# Side-chain swaps in a minibinder against SecB

A phenylalanine on a strand near the N-terminus of the protein-export protein SecB, from Albidiferax ferrireducens, lay at the heart of this site. An 88-residue minibinder paired with its backbone and packed against its ring. Every structure and every effect on binding described here was computed, not measured.

Target sequence: MTDQQAPVFQIQRVYLKEASLEQPNSPAILLEQESPTVDIQLGVNAAPVAEGVFEVTVTATVQTKIKDKTVFLVEATQAGIFEIRNLPQEQMNQIMGIACPQIVYPYLRGNVADLVQRGGFPPVHLSEINFQAMFEQQQQQQAGAGADAPQLVTQ

Starting binder: SSSLLSLPERPPIEKDDNGKVKRLAAPFTALLGDKELEAYLYLERLDDGSIESEVEFRPSEGVTEEEFEEIKSHFEVFANILIKLLRQ

In silico complex, binder last:
Amino acid sequence: MTDQQAPVFQIQRVYLKEASLEQPNSPAILLEQESPTVDIQLGVNAAPVAEGVFEVTVTATVQTKIKDKTVFLVEATQAGIFEIRNLPQEQMNQIMGIACPQIVYPYLRGNVADLVQRGGFPPVHLSEINFQAMFEQQQQQQAGAGADAPQLVTQ
Amino acid sequence: SSSLLSLPERPPIEKDDNGKVKRLAAPFTALLGDKELEAYLYLERLDDGSIESEVEFRPSEGVTEEEFEEIKSHFEVFANILIKLLRQ
Repeated sequence: MTDQQAPVFQIQRVYLKEASLEQPNSPAILLEQESPTVDIQLGVNAAPVAEGVFEVTVTATVQTKIKDKTVFLVEATQAGIFEIRNLPQEQMNQIMGIACPQIVYPYLRGNVADLVQRGGFPPVHLSEINFQAMFEQQQQQQAGAGADAPQLVTQ
Repeated sequence: SSSLLSLPERPPIEKDDNGKVKRLAAPFTALLGDKELEAYLYLERLDDGSIESEVEFRPSEGVTEEEFEEIKSHFEVFANILIKLLRQ
């Protein structure tokens, strides 16, 4: 009879945690014929919820502007609740920083496109993301910055 | 021997004669759109040191090739970690 516990990686829930859409300069800015510029920022966060249970979030902020005035601002946070057990901490961090965001991100992409369309604009489709590369960059920053609350931040 | 209704599929860990892990059955969850699938990653270290892997879904029916490729990206990091641990 085997008595050692096998590694576990299970998804408990995926859900939209936060969503907002603002059009602070409507209706006047909708008369402008100039094409807007788009700025997209992504952030990843991981936090324990209970023993062996973690929340991983990916937040997208999409802002479009004409002449430094915002046309729309969309922010959405997609969350996943994961059970991760029976692994060394370094490997648990890799799962939370790479695998979990990879799972959550497609739902976030759909929600962002939907929010932009609900505002009356053509959808914004977030690009594919290399979460492995993001994780590695975050590790370099943490090694130089010390042991504060770790969080992946990307442009 | 034994009842199919009560038969465990595979033990979670099996060790060789030297006490090193030889076979591993690790549960994970796969997502396909709104659908959650239970899955198991089975790994075995062969006598030549190579590692074989297999993924079992529950239910197993209806997982298409396209669906499997999507699921594969979800568990690759987990699988690679387990392969490295099995080799030590």

At the start, P27 and T29 on the binder's second strand formed backbone hydrogen bonds with that phenylalanine, SecB F9, and binder F28 and F78 packed against it. The binder's helix lay along a helical stretch of SecB from Q91 to I103, while binder I13 met the target's N-terminal tail. Each trial was made from, and compared with, the best design so far, called the parent.

## Trial 1: V21A

Swapping V21 for alanine in a binder loop was predicted to weaken binding greatly. The valine had no steady contact with SecB, yet the variant could not be placed reliably on the target. The contacts did not explain this, though the valine may have supported the binder's own fold. The swap was dropped.

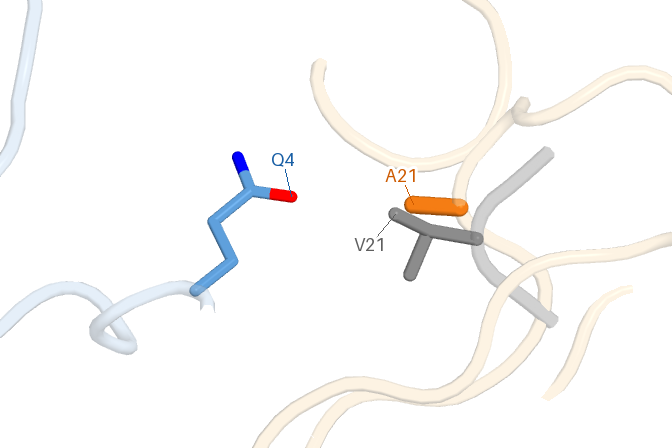
V21A laid onto the parent's pose near SecB Q4, with the old side chain gray, the new one orange and the target blue. Only one of the repeated predictions is pictured each time, with dashes for its possible hydrogen bonds; the text goes by what most predictions agree on, which may be fewer bonds.

## Trial 2: E36A and L82E

E36A on the binder's third strand and L82E on its helix were predicted to be strongly deleterious together. E36 had only grazed SecB I11 and Q12, whereas L82 had rested on SecB P7. No dependable binding mode remained. A carboxylate beside a nonpolar proline ring was a plausible cause, but neither swap was tested alone. Both were discarded.

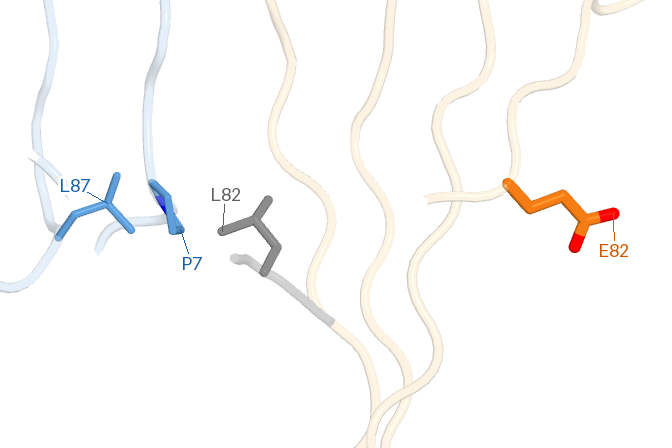
L82E laid onto the parent's pose, with SecB P7 and L87.

## Trial 3: A26S and P27A

The adjacent swaps A26S and P27A, on the binder's second strand, were predicted to impair binding. A26 had brushed SecB P7, and P27 had lain against SecB V8 while pairing with F9. The variant's position was uncertain. Adding a hydroxyl and removing the proline ring may have made a poorer match for this nonpolar stretch. The parent stayed.

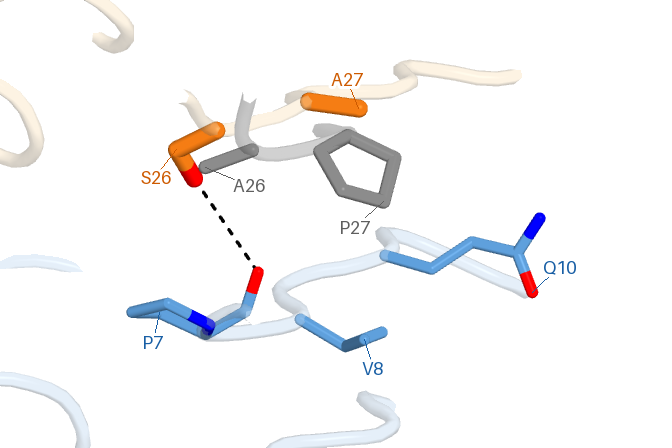
A26S and P27A beside SecB P7, V8 and Q10.

## Trial 4: A25Q and F28Y

On the same strand, A25Q with F28Y was predicted to weaken binding sharply. Binder A25 had made slight contact with SecB A6, and F28 had packed against SecB F9. The variant found no convincing placement. Burying a tyrosine hydroxyl without a partner could have been costly, although the larger glutamine could also have contributed. Neither was kept.

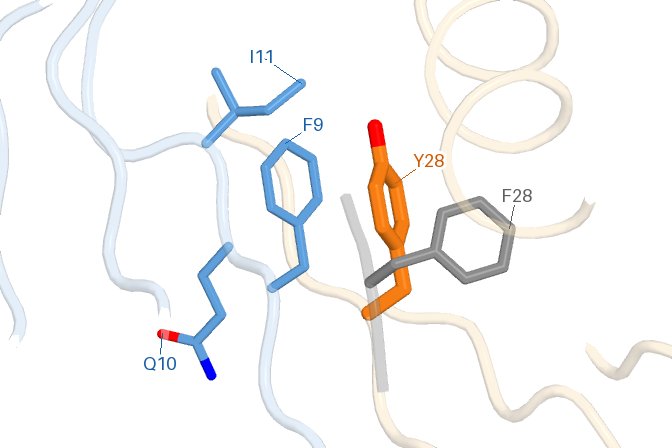
F28Y with SecB F9, Q10 and I11.

## Trial 5: P27K

P27K, alone on the binder's second strand, was predicted to improve binding. The proline's packing against SecB V8 disappeared, but the lysine kept the backbone hydrogen bond with SecB F9 and also bonded to the backbone of P7. Proline lacks an amide hydrogen, so the gain probably came from supplying a backbone donor more than from adding charge.

The binder also shifted. Its T29 now paired with the backbone of SecB I11, its A30 packed against I11, and its P12 reached SecB Q5. In exchange, binder I13, T29 and L82 lost packing with SecB A6, I11 and P7, respectively. Alanine would have offered the same donor in trial 3, but that swap came with A26S, which may have masked any benefit. The P27K design became the parent.

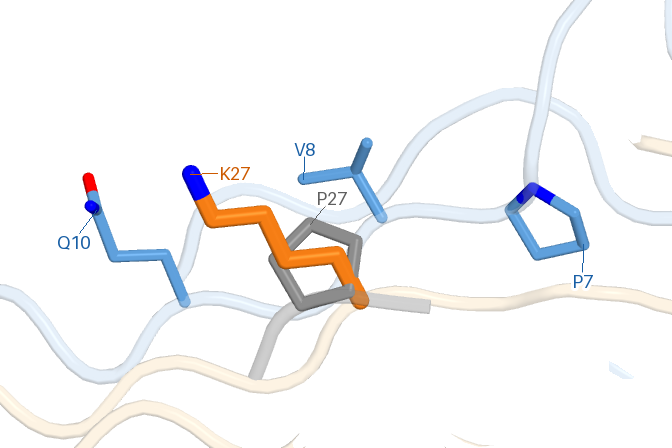
P27K alongside SecB P7, V8 and Q10.

## Trial 6: P12G and L82W

Combining P12G in a binder loop with L82W on the helix was predicted to impair binding severely. P12 had nestled against SecB Q5 and A6, and L82 against SecB L87. Afterwards the complex had no trustworthy arrangement. Glycine may have loosened the loop, or tryptophan may have been too bulky. The pair was set aside.

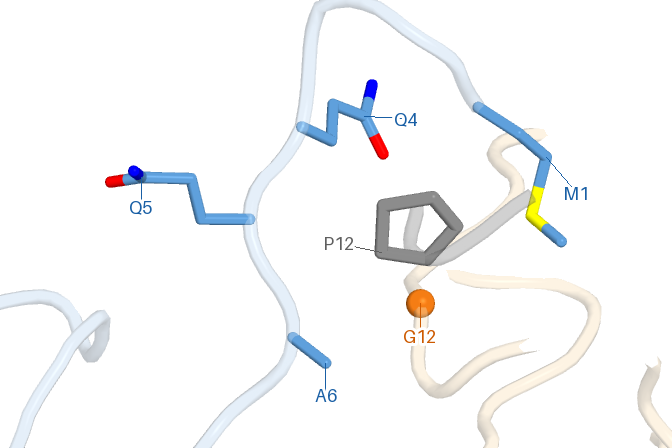
P12G near SecB M1, Q4, Q5 and A6.

## Trial 7: P12H and L85Y

P12H in that loop and L85Y near the end of the binder's helix were predicted to be deleterious. The proline had contacted SecB Q5 and A6, and the leucine SecB P88 and Q91. The variant's placement was too doubtful to assign new contacts. Loss of the rigid proline was again a possible cause, inseparable from the effect of the tyrosine. The parent was retained.

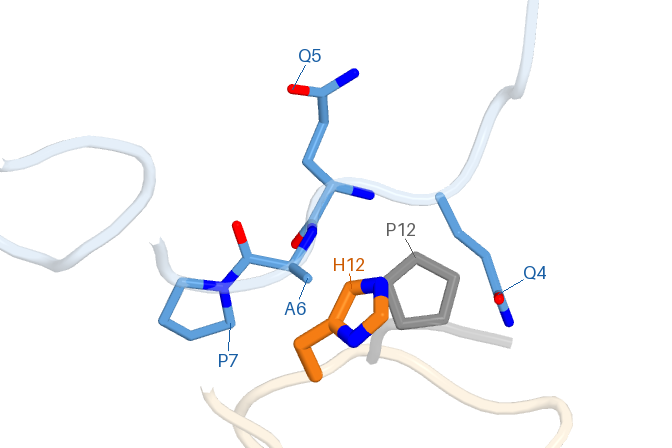
P12H with SecB Q4, Q5, A6 and P7.

## Trial 8: K15Y

K15Y, on the binder's first strand, was predicted to be neutral. The lysine had held no lasting contact with the target, and the tyrosine only skimmed SecB M1. Little was apparently lost or gained, and the swap was not carried forward.

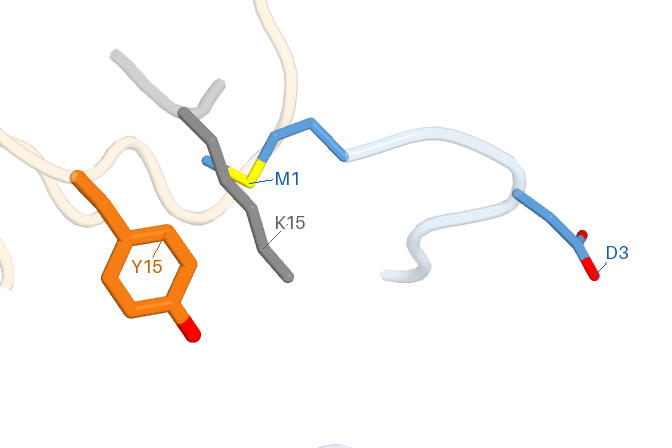
K15Y near SecB M1 and D3.

## Trial 9: K15R and L85W

K15R on the first strand and L85W on the helix were predicted to strengthen binding greatly. Unlike the lysine, the arginine packed against SecB D3 and formed a salt bridge with it. Binder I13 also gained packing and a backbone hydrogen bond with that aspartate. The tryptophan kept the leucine's contacts with SecB P88 and Q91 and extended to L87.

Arginine's flat guanidinium group suits a carboxylate, and a broad indole can cover a leucine and proline surface. Either or both may have produced the gain. Both swaps entered the parent.

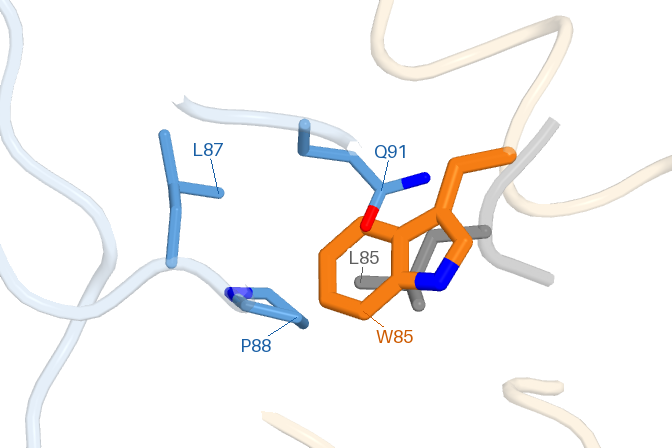
L85W against SecB L87, P88 and Q91.

## Trial 10: L82Y and Q88L

L82Y on the helix, with Q88L at the binder's C-terminus, was predicted to weaken binding substantially. The tyrosine packed against SecB L87, which the leucine had only brushed in this parent. Binder Q88 had grazed SecB E90 and Q91, and its replacement grazed only Q91. Elsewhere, binder R15 lost its packing against SecB D3. These modest changes did not fully explain so large a setback, and both swaps were rejected.

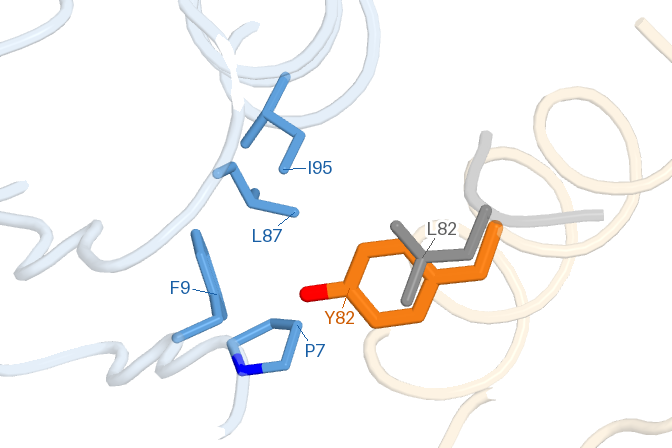
L82Y among SecB P7, F9, L87 and I95.

## Trial 11: P12Q and A26M

The loop swap P12Q and the second-strand swap A26M were predicted to be highly deleterious. P12 had lain along SecB D3 through A6, but glutamine made only faint contact with P7. Methionine spread from alanine's partner, SecB P7, to V8, F9 and L87 as well.

The binder moved, bringing its P11 against SecB A6. It lost R15's packing with SecB D3, K27's backbone bond with SecB P7 and K84's hydrogen bond to SecB Q132. The methionine may have wedged the strands out of position, or removing the proline may have released the tail. The parent stood.

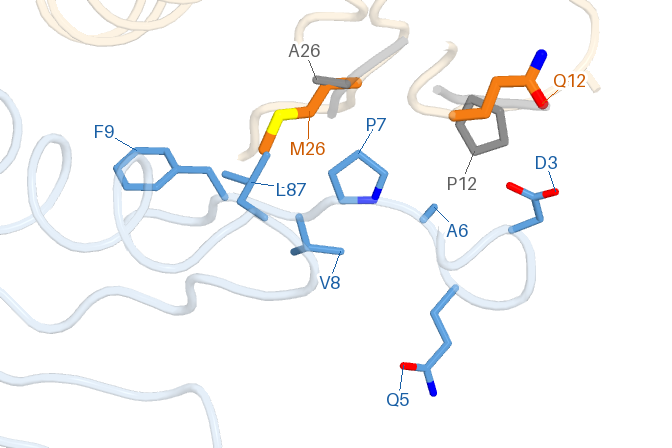
P12Q and A26M with SecB D3, Q5 through F9, and L87.

## Trial 12: P11I and K84L

Together, P11I in the binder's loop and K84L on its helix were predicted to impair binding heavily. K84 had hydrogen-bonded to SecB Q132, which leucine, with no polar side-chain group, merely brushed. Position 11 went from light contact with SecB D3 and Q4 to Q4 alone, and neighbouring binder P12 came away from D3. A change in loop shape may have mattered alongside the lost bond. Neither swap was adopted.

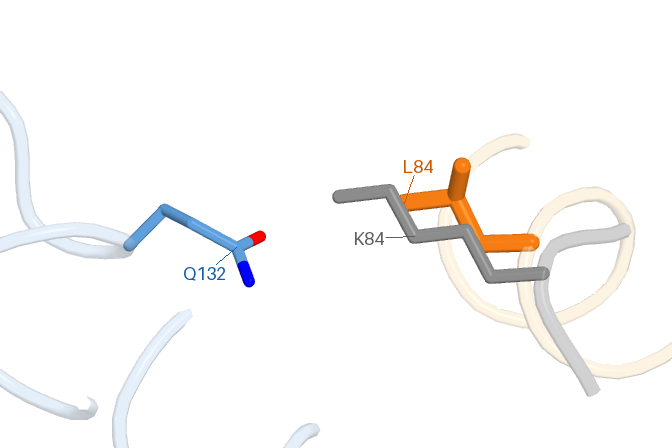
K84L beside SecB Q132.

## Trial 13: I13L and A30L

I13L on the first strand and A30L on the second were predicted to weaken binding greatly. I13 had paired with the backbone of SecB D3 and packed against D3 and P7, whereas leucine met Q4 instead. Binder P12 and R15 also lost their hold on D3, including the salt bridge. Position 30 contacted SecB I11 before and after. The losses suggested that β-branched isoleucine helped align the tail, though I13L was not tested alone. The parent was unchanged.

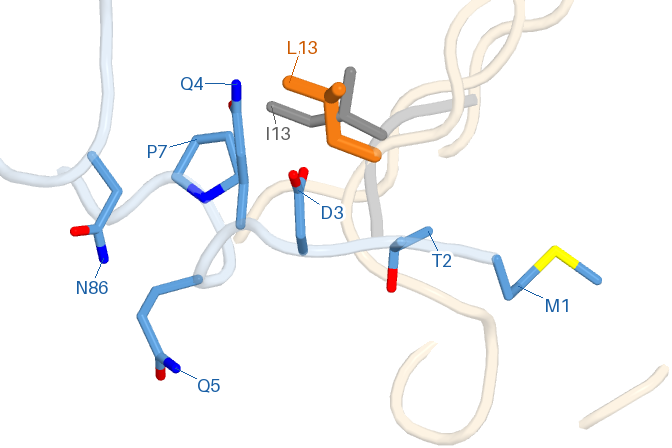
I13L with SecB M1 through Q5, P7 and N86.

## Trial 14: A30E and V77L

A30E on the second strand and V77L on the helix were predicted to be beneficial. Glutamate kept alanine's contact with SecB I11. Leucine retained valine's contacts with SecB A99 and Q102 and also reached I103, plausibly filling nonpolar space between the helices, although the credit could not be divided. The gain came despite binder E70 losing its packing with SecB Y107, and binder H74 and K84 losing hydrogen bonds to SecB Y107 and Q132, respectively. Both swaps were carried forward.

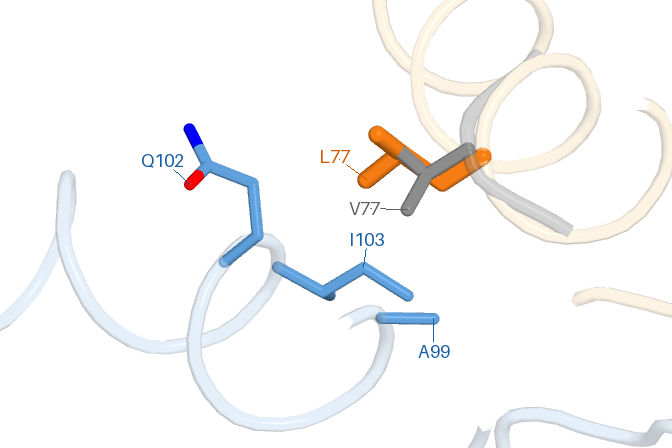
V77L facing SecB A99, Q102 and I103.

## Trial 15: E30R

Reversing the charge on the second strand with E30R was predicted to be neutral. Arginine lay against SecB I11 as glutamate had, suggesting that this contact used the nonpolar base of the side chain more than its charged tip. The parent kept its glutamate.

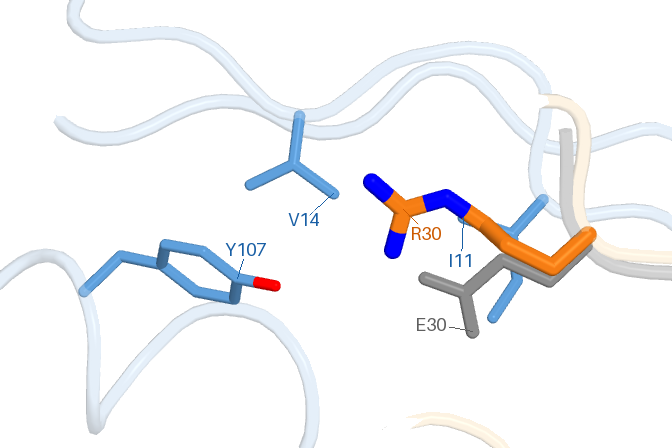
E30R with SecB I11, V14 and Y107.

## The best design and what SecB wanted

The best design came from trial 14 and carried K15R, P27K, A30E, V77L and L85W. It was predicted to bind far better than the starting binder, with a confidently modelled interface.

Final binder: SSSLLSLPERPPIERDDNGKVKRLAAKFTELLGDKELEAYLYLERLDDGSIESEVEFRPSEGVTEEEFEEIKSHFELFANILIKWLRQ

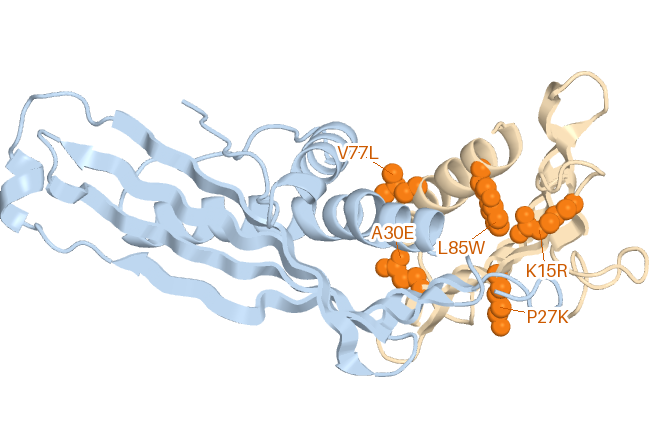
The whole final complex, with SecB pale blue, the binder pale orange and the side chains that differ from the start as orange spheres.

The predictions favored a binder strand whose backbone, at positions 27, 29 and 31, paired with SecB P7, F9 and I11. Lysine, with its free backbone amide, suited position 27 better than proline, flanked by a small A26 and an aromatic F28. Position 30 accepted either charge. To hold SecB's tail around D3, the favored binder residues were a rigid P12, a β-branched I13 and a salt-bridging R15.

Along the binder's helix, the predictions favored nonpolar side chains: leucine at 77 reaching SecB I103, F78 and I81 against SecB I95, and tryptophan at 85 over SecB L87 and P88.

They disfavored trimming binder V21 to alanine, even though it made no steady target contact. They also disfavored replacing binder P11, P12 or I13, placing a charged or aromatic residue at 82, enlarging A26, and adding a hydroxyl to F28, though each of these warnings rested on paired swaps.